# A Helical Minibinder on Archaeal Ribosomal Protein eL18

## The covered surface

The target is eL18, a protein of the large ribosomal subunit, from Archaea. The binder covers a patch built mainly from two helical stretches, rich in acidic side chains but interrupted by an arginine and a few small or nonpolar residues. The binder is a 90-residue helical minibinder. All structures and binding effects described here were computed; none was measured in the laboratory.

Target sequence: MKRIRKTDPSLVILIEDLKRESRDGGTAIWRDIARRLEKPKRNWAEVNISRLERYADDGDTIIVPGKVLGAGNLSKKLTVAAYRFSESAREMIEKAGGRNLTIEELVEENPSGSGVRIMR

Starting binder sequence: MEELARRILEAAERFGVSREDAYRVLMYMRYQIRRGGDASDFRRLLEHKRYPEFNREVVEILSGLSVEELRELKERLRELLREYYARRSQ

Folding the sequences together gives this model.
């Protein structure tokens, strides 16, 4: 996979928006996510369902600056935001009663980032 | 406000707009509300090549709305997008 290109308009806009949210809200979390997304895609987080099951607490809100993959089984009810989800990961999160969000959705629902945990 | 929110969702469908870009409308409406109705952040979106016709249509729909109307529209659009994407995730 090639490095992320700055000419992808949606990704460029997302990175800029996250930095703006961090400045306007005085919180570091969105700037942290923006910095991670500025790295080449090969260096982005890839988090399997098994890792969510192992390390997340039931009811957590998780942000993954990268992709969520479907390896494993999930019993915890989680709200998970990520740049991308594999189809199987999306289905497993829904089946456990949780929600799959884009990063934009999470920011809109929770601009301050309160209670959001980063997993990488 | 229901009618305007549905027009935005219908435009997103017509232009094949991604879930991320549809939700970006809500983020930029929040920015516009914070600026007392100033749409300068939305106009920056018109400079991007991704979905330029969609963005122009959204700007037209939002044109002339008061801050209070923008707030109502944003709440209705959020609800419509949640319902729409919840159905597609099943």
């Amino acid at each position: 996979m090639k490095r992320i290109r700055k000419t992808d308009p949606s990704l460029v806009i997302l990175i800029e928006d996250l930095k703006r949210e961090s400045r306007d809200g005085g919180t570091a979390i969105w700037r942290d996510i923006a910095r991670r997304l500025e790295k080449p895609k090969r260096n982005w987080a890839e988090v399997n369902i098994s890792r969510l099951e192992r390390y997340a607490d039931d009811g957590d809100t998780i942000i993954v600056p990268g992709k969520v993959l479907g390896a494993g089984n999930l019993s915890k009810k989680l709200t998970v935001a990520a740049y991308r989800f594999s189809e199987s990961a999306r289905e497993m999160i829904e089946k456990a009663g949780g929600r799959n969000l884009t990063i934009e959705e999470l920011v809109e629902e929770n601009p301050s980032g309160s209670g959001v945990r980063i997993m990488r | 406000m229901e009618e305007l929110a549905r027009r935005i969702l219908e435009a997103a469908e017509r232009f094949g707009v991604s879930r991320e870009d549809a939700y970006r409308v809500l983020m930029y409406m929040r920015y516009q509300i914070r600026r007392g109705g100033d749409a300068s952040d939305f106009r920056r979106l018109l400079e991007h090549k991704r979905y330029p016709e969609f963005n122009r249509e959204v700007v037209e729909i939002l044109s002339g709305l008061s801050v209070e109307e923008l707030r109502e529209l944003k709440e209705r659009l959020r609800e419509l997008l949640r319902e729409y994407y919840a159905r597609r995730s099943q």

On the target, the first stretch supplied P9, S10, I13, E16, D17, R20, E21 and D24, and the second supplied E104, E105, V107 and E108. The binder's helix 2 lay across both. Its helix 3 and the loop after it faced the first stretch, while K74 and R78 on helix 5 faced target E108. This starting design was the first reference.

## The edges of the contact: helices 2, 3 and 5

Round 1 combined the mutations R19→N and H48→N. On helix 2, R19 made a salt bridge with target E105, packed on T102, hydrogen-bonded through its side chain to the backbone of N100, and sat near the like-charged R90. H48, in the loop, packed on target I13. The modelled interface deteriorated badly, and the reference stayed. Neither asparagine was placed with confidence, so there were no new contacts to interpret. Asparagine carries no charge to pair with E105, which may have contributed.

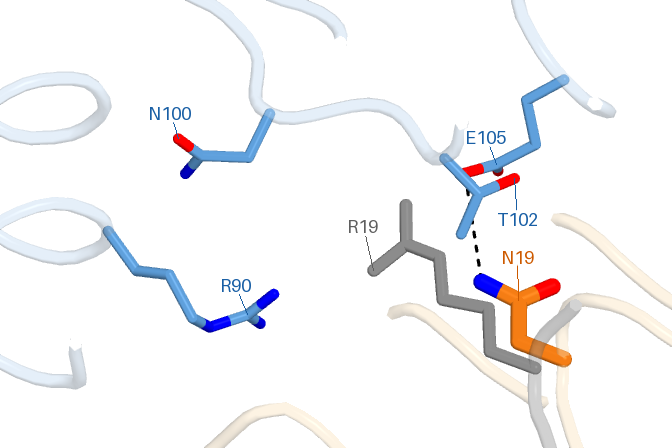
Close-up of R19→N near target R90, N100, T102 and E105, with the old side chain in gray, the new one in orange and the target's residues in blue. These views use one predicted model apiece and draw its polar contacts as dashes; the discussion ignores those that don't recur across predictions.

Round 2 paired R44→Y on helix 3 with K74→Y on helix 5. R44 sat close to target R20, a like charge, while K74 formed a salt bridge with E108. The double mutant was far inferior by the score, so the reference was kept. The model again left both new side chains uncertain. Neutral tyrosine cannot replace lysine's charge opposite E108, a plausible part of the loss, but the two mutations were not separated.

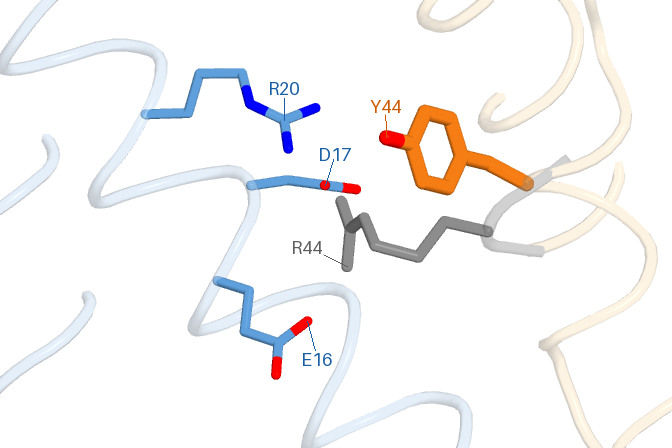
Close-up of R44→Y, with the variant laid onto the earlier design's pose, near target E16, D17 and R20.

## Helix 2 tyrosines and the loop arginine

Round 3 brought Y23→F and Y31→R. Y23 packed on target E105; Y31 packed on R20 and E21 and hydrogen-bonded to E21. Predicted binding was essentially unchanged, and the reference stayed. F23 still packed on E105. R31 formed salt bridges with E21 and D24 but lay against the like-charged R20. Elsewhere, R35 gained a salt bridge with D24 while R30 lost its own with E108. Gains and losses may simply have balanced.

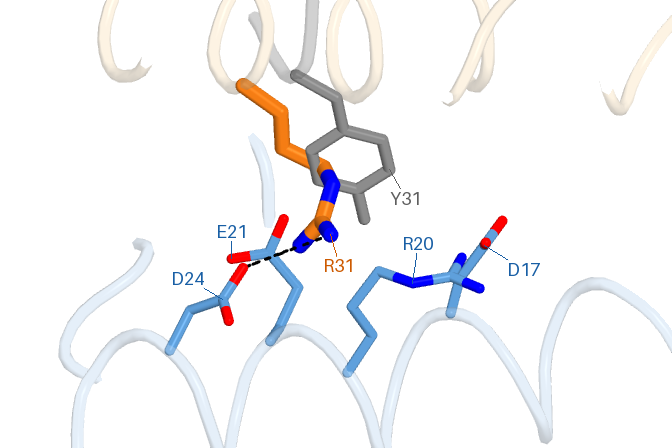
Close-up of Y31→R near target D17, R20, E21 and D24.

Round 4 tried Y31→E with R50→W. Y31 had the contacts just described, and R50 packed on target P9 and S10, with a hydrogen bond to S10. The pair was predicted to impair binding severely, and the reference held. E31 made a salt bridge with R20 but came near the like-charged D24. W50 packed on R5, K6 and P9, the whole pose shifted, and binder D41 lost its salt bridge with R20. Repulsion between E31 and D24 is one possible contributor.

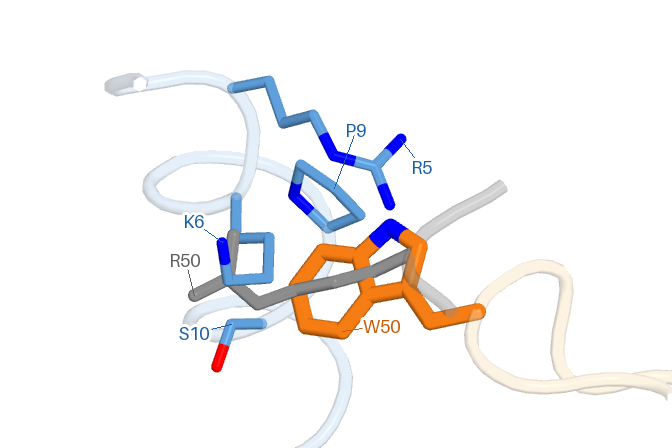
Close-up of R50→W near target R5, K6, P9 and S10.

Round 5 joined Y23→F to K74→R. Y23 packed on target E105, and K74 held its salt bridge with E108. By the score the result was inferior, though not drastically, and the reference remained. Yet F23 still packed on E105 and R74 still paired with E108. R35 gained a salt bridge with D24, while L45 lost its packing on I13 and Y31 its packing on E21. These mixed changes do not clearly explain the decline.

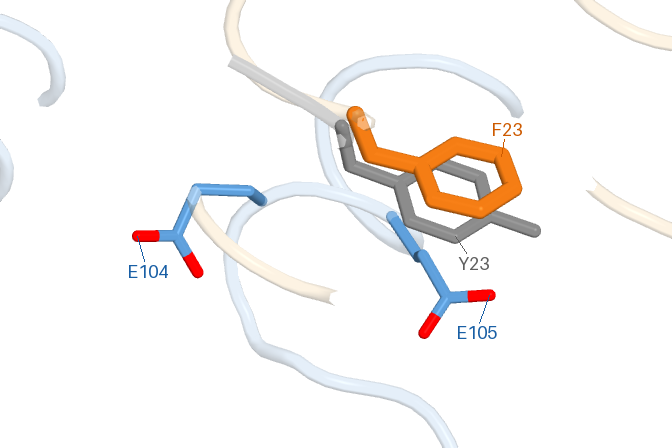
Close-up of Y23→F near target E104 and E105.

## The start of helix 2 and the acid on helix 3

Round 6 combined E20→H with D41→E. E20 packed on target T102 and E104, and D41 made a salt bridge with R20. The modelled interface improved, and both mutations were carried into a new reference. H20 packed on Y83, T102 and E104, hydrogen-bonded to E104, and reached the backbone of Y83 with its side chain. E41 kept the salt bridge with R20. Removing a negative charge beside E104 probably helped, although the pair was tested only together.

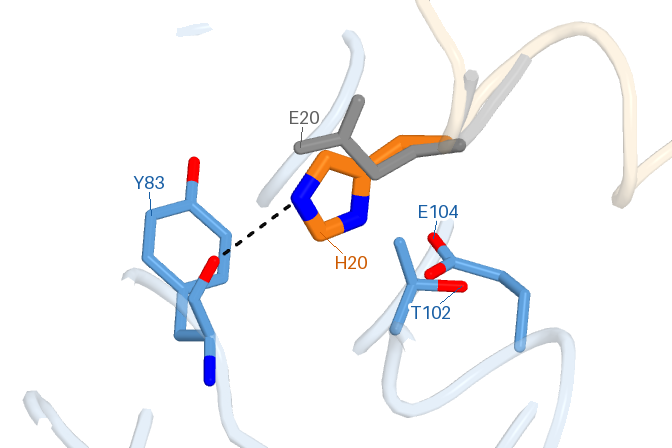
Close-up of E20→H near target Y83, T102 and E104.

## The middle of helix 2 and its neighbours

Round 7 placed two arginines on the new reference: M27→R and Y31→R. M27 packed on target D17, E104 and E108; Y31 packed on R20 and E21, with a hydrogen bond to E21. Predicted binding was much poorer, so the reference did not change. Neither arginine settled into a reliable position. The acidic surroundings might seem to invite positive charge, so the contacts leave this result unexplained.

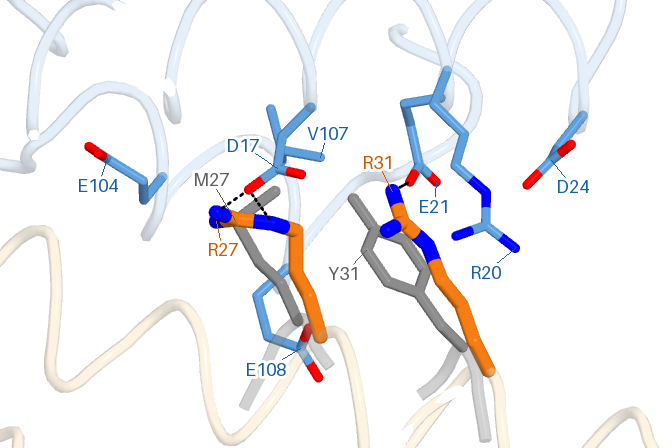
Close-up of M27→R and Y31→R near target D17, R20, E21, D24, E104, V107 and E108.

Round 8 tested Y23→R alongside R78→N. In the reference, Y23 packed on and hydrogen-bonded to target E105, and R78 made a salt bridge with E108. The modelled interface deteriorated sharply; the reference stood. No dependable placement emerged for either new side chain. Asparagine's lack of charge opposite E108 may have mattered, but the share of each mutation is unknown.

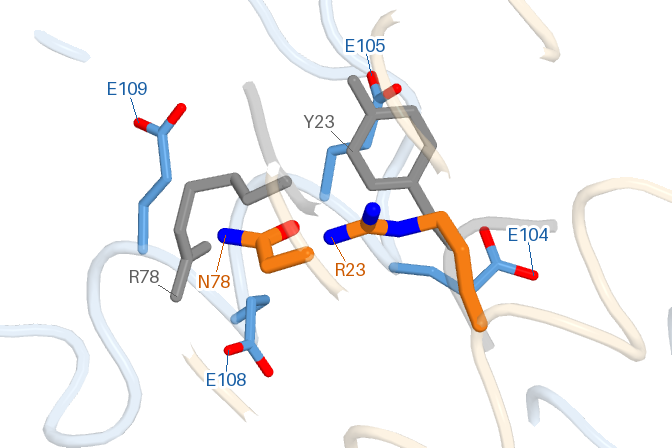
Close-up of Y23→R and R78→N near target E104, E105, E108 and E109.

Round 9 introduced R19→T and Y31→W. R19 paired with target E105, packed on T102 and hydrogen-bonded through its side chain to the backbone of N100. Y31 still packed on R20 and E21 and hydrogen-bonded to E21. The combination was predicted to impair binding, and the reference was retained. T19 kept only the packing on T102. W31 preserved the old tyrosine contacts and added D17, while R34 lost its salt bridge with D24. The missing charge at position 19 is a likely contributor.

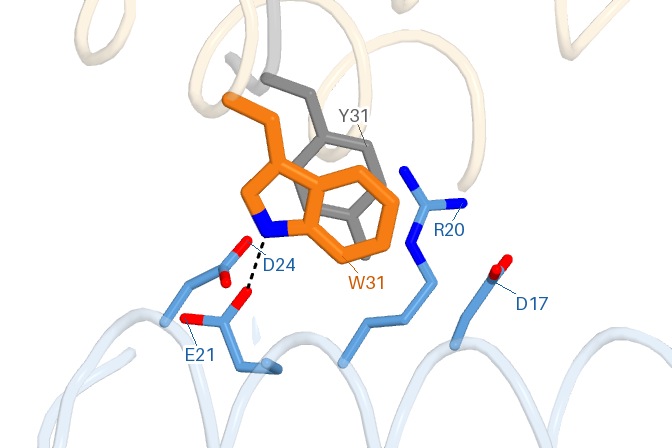
Close-up of Y31→W near target D17, R20, E21 and D24.

Round 10 changed L26→V and K74→L. L26 packed on target E108, the same residue that K74 held by a salt bridge. The variant proved far inferior by the score and was set aside. Neither V26 nor L74 kept a lasting contact, and the binder's pose shifted. Y23 lost its hydrogen bond to E105, and Y28 lost its own to D17. Leucine cannot supply the charge that lysine offered E108, which may be part of the reason.

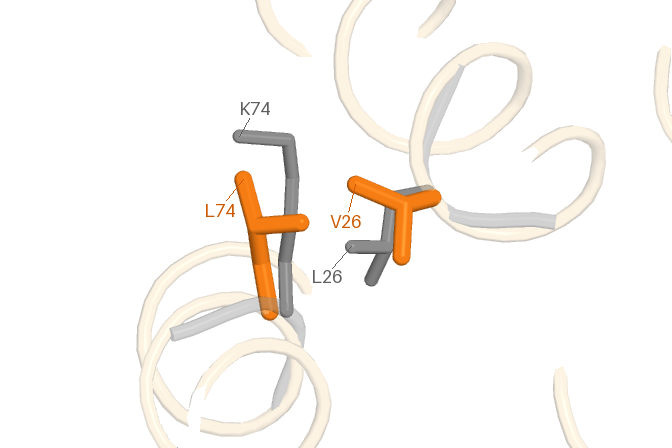
Close-up of L26→V and K74→L, with the old binder laid onto the new pose and no target residue close enough to be drawn.

Round 11 paired R24→H with Y28→L. R24 bridged target D17 and E104, packed on I13 and hydrogen-bonded through its side chain to the backbone of S10. Y28 packed on and hydrogen-bonded to D17. Modelled binding became worse, leaving the reference in place. H24 packed on I13 and hydrogen-bonded to D17, but L28 found no stable partner. New salt bridges from R44 to D17 and R50 to D8 did not offset the decline. Leucine's nonpolar side chain cannot replace tyrosine's hydrogen bond, a plausible factor.

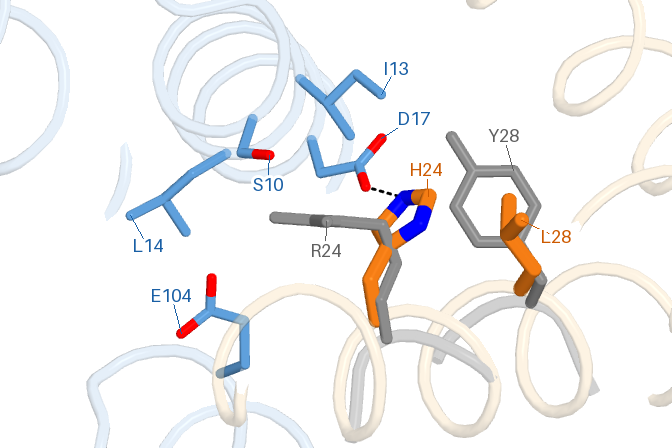
Close-up of R24→H and Y28→L near target S10, I13, L14, D17 and E104.

Round 12 tried H20→E with Y31→Q. H20 contacted target Y83, T102 and E104, including a hydrogen bond to E104; Y31 contacted R20 and E21. The predicted interface fell far below the reference, which was kept. E20 packed on T102 and E104 but lost Y83. Q31 packed on R20 and retained the hydrogen bond to E21. Restoring an acid beside E104 probably introduced repulsion, though Y31→Q may also have contributed.

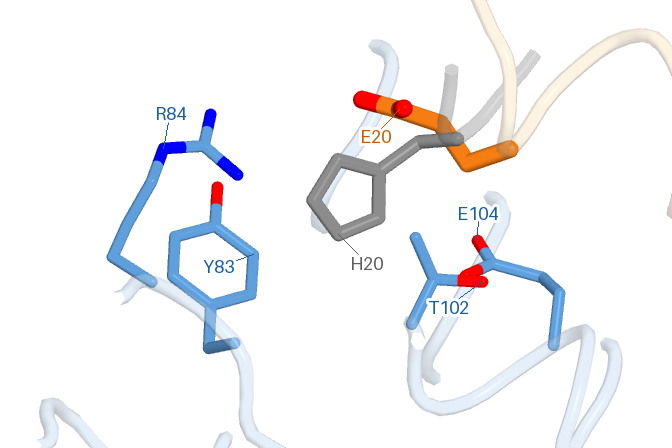
Close-up of H20→E near target Y83, R84, T102 and E104.

Round 13 put phenylalanine at two sites: Y23→F and M27→F. Y23 packed on and hydrogen-bonded to target E105, while M27 packed on D17, E104 and E108. Binding was predicted to suffer greatly, and the reference stayed. F23 kept the packing without the hydrogen bond. F27 packed on D17 and V107, no longer on E104 or E108. R30 lost its salt bridge with E108, and R34 lost its own with D24. Those lost charge pairs may have contributed.

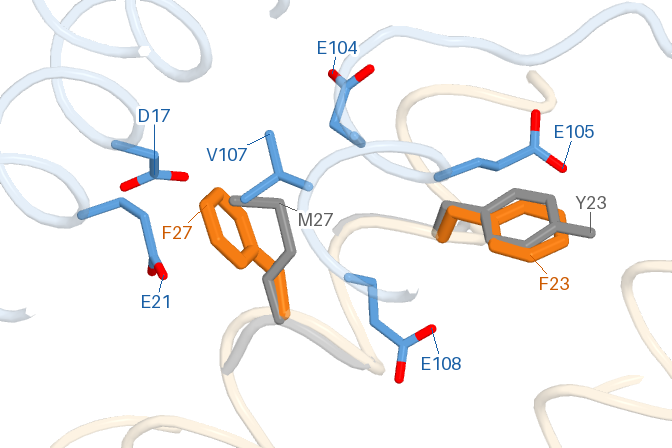
Close-up of M27→F and Y23→F near target D17, E21, E104, E105, V107 and E108.

## Helix 3 and the outer helix 2 contacts

Round 14 combined E41→P and R44→E. E41 made a salt bridge with target R20, and R44 sat near that same residue with a like charge. The modelled interface deteriorated heavily, so the reference survived. Neither P41 nor E44 held a steady contact, and R30 lost its salt bridge with E108. Proline cannot replace E41's charge, a likely contributor. Although E44 had the opposite charge to R20, no pairing with it appeared.

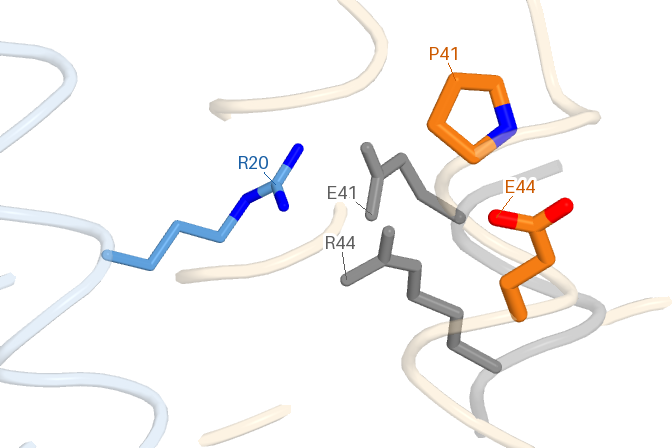
Close-up of R44→E and E41→P near target R20.

Round 15 tested D21→E and R30→Q. Binder D21 hydrogen-bonded to target S10; R30 made salt bridges with target E21 and E108 and packed on E108 and P111. The variant was inferior by the score, and the reference remained. Binder E21 preserved the hydrogen bond to S10, whereas Q30 only grazed E108. R34 gained a salt bridge with target E21, but Y31 lost contact with it. Neutral glutamine could not keep R30's charge pairs, which probably hurt.

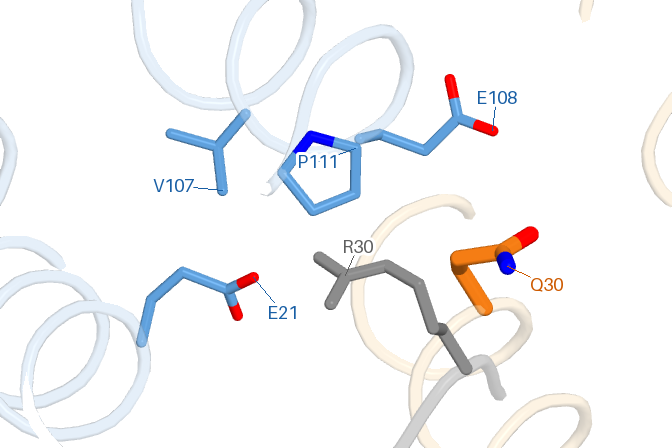
Close-up of R30→Q near target E21, V107, E108 and P111.

Round 16 combined L26→E with R50→G. L26 packed on target E108, while R50 now made only light contact with P9 and S10. Predicted binding declined steeply, and the reference was unchanged. The model gave no trustworthy position for either replacement. An acid at position 26 would face an acidic neighbourhood, so repulsion is a possible reason.

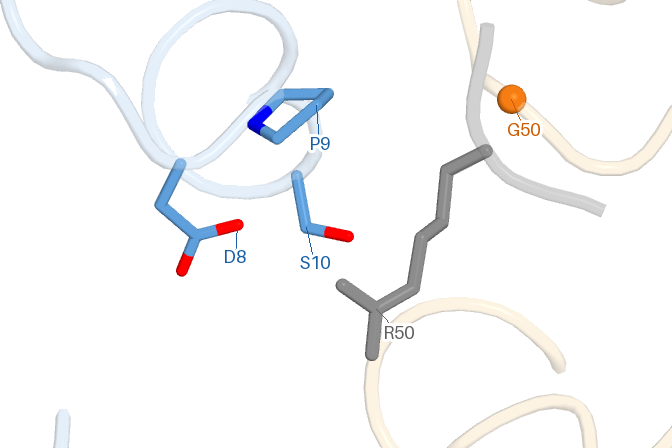
Close-up of R50→G, with the variant laid onto the earlier design's pose, near target D8, P9 and S10.

Round 17 joined D21→H to Y28→R. Binder D21 hydrogen-bonded to target S10, and Y28 packed on and hydrogen-bonded to D17. The pair was predicted to improve binding and became the new reference. H21 made no steady contact. R28 formed a salt bridge with D17 despite lying near the like-charged R20, and M27 gained packing on V107. H20 lost its contacts with Y83. The new charge pair with D17 probably helped, but D21→H was never tested apart from it.

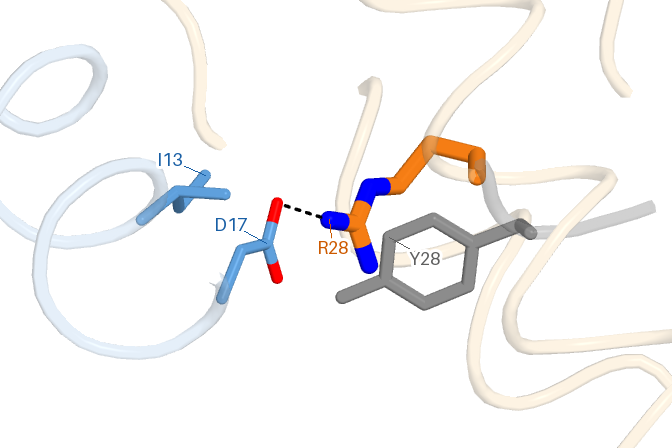
Close-up of Y28→R near target I13 and D17.

## The complete interface

The best design overall was the reference set in round 17, carrying E20→H, D21→H, Y28→R and D41→E. By the score it was far superior to the starting design, and its modelled interface was confident.

Final binder sequence: MEELARRILEAAERFGVSRHHAYRVLMRMRYQIRRGGDASEFRRLLEHKRYPEFNREVVEILSGLSVEELRELKERLRELLREYYARRSQ

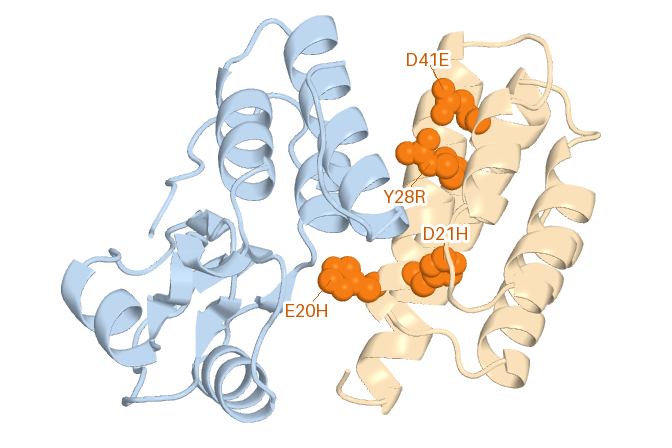
The whole final complex, with the target in pale blue, the binder in pale orange, and the side chains that differ from the start shown as orange spheres.

## What this target wants from a binder

The predictions favor a helix 2 that presents positive charge to the target's acids: R19 to E105, R24 to E104, R28 to D17, R30 to E21 and E108, and R34 to E21 and D24. K74 and R78 on helix 5 extend the pattern to E108. Neutral replacements at 19, 30, 74 and 78 all accompanied predicted losses, though always alongside another mutation. Even K74→R came with a decline, so lysine remains the supported choice there.

Positive charge is not welcome everywhere. M27, packed on D17, E104 and V107, is best left as methionine on present evidence: both variants containing a replacement fared far worse. Y31 is also best kept, since no substitution there came with a gain; arginine was neutral in one pairing and accompanied a large loss in another. Y23 and L26 likewise lack a supported replacement.

Position 20 favors histidine over glutamate beside target E104, while position 41 favors an acid to pair with target R20. R44 is worth keeping despite its closeness to R20; in the final model it also pairs with E16. Near S10 and I13, H48 remains a sensible choice, though it was varied only once. The benefit of histidine at 21 is unresolved. Above all, the predictions advise against adding acids beside E104 or E108, or giving up established charge pairs for neutral side chains.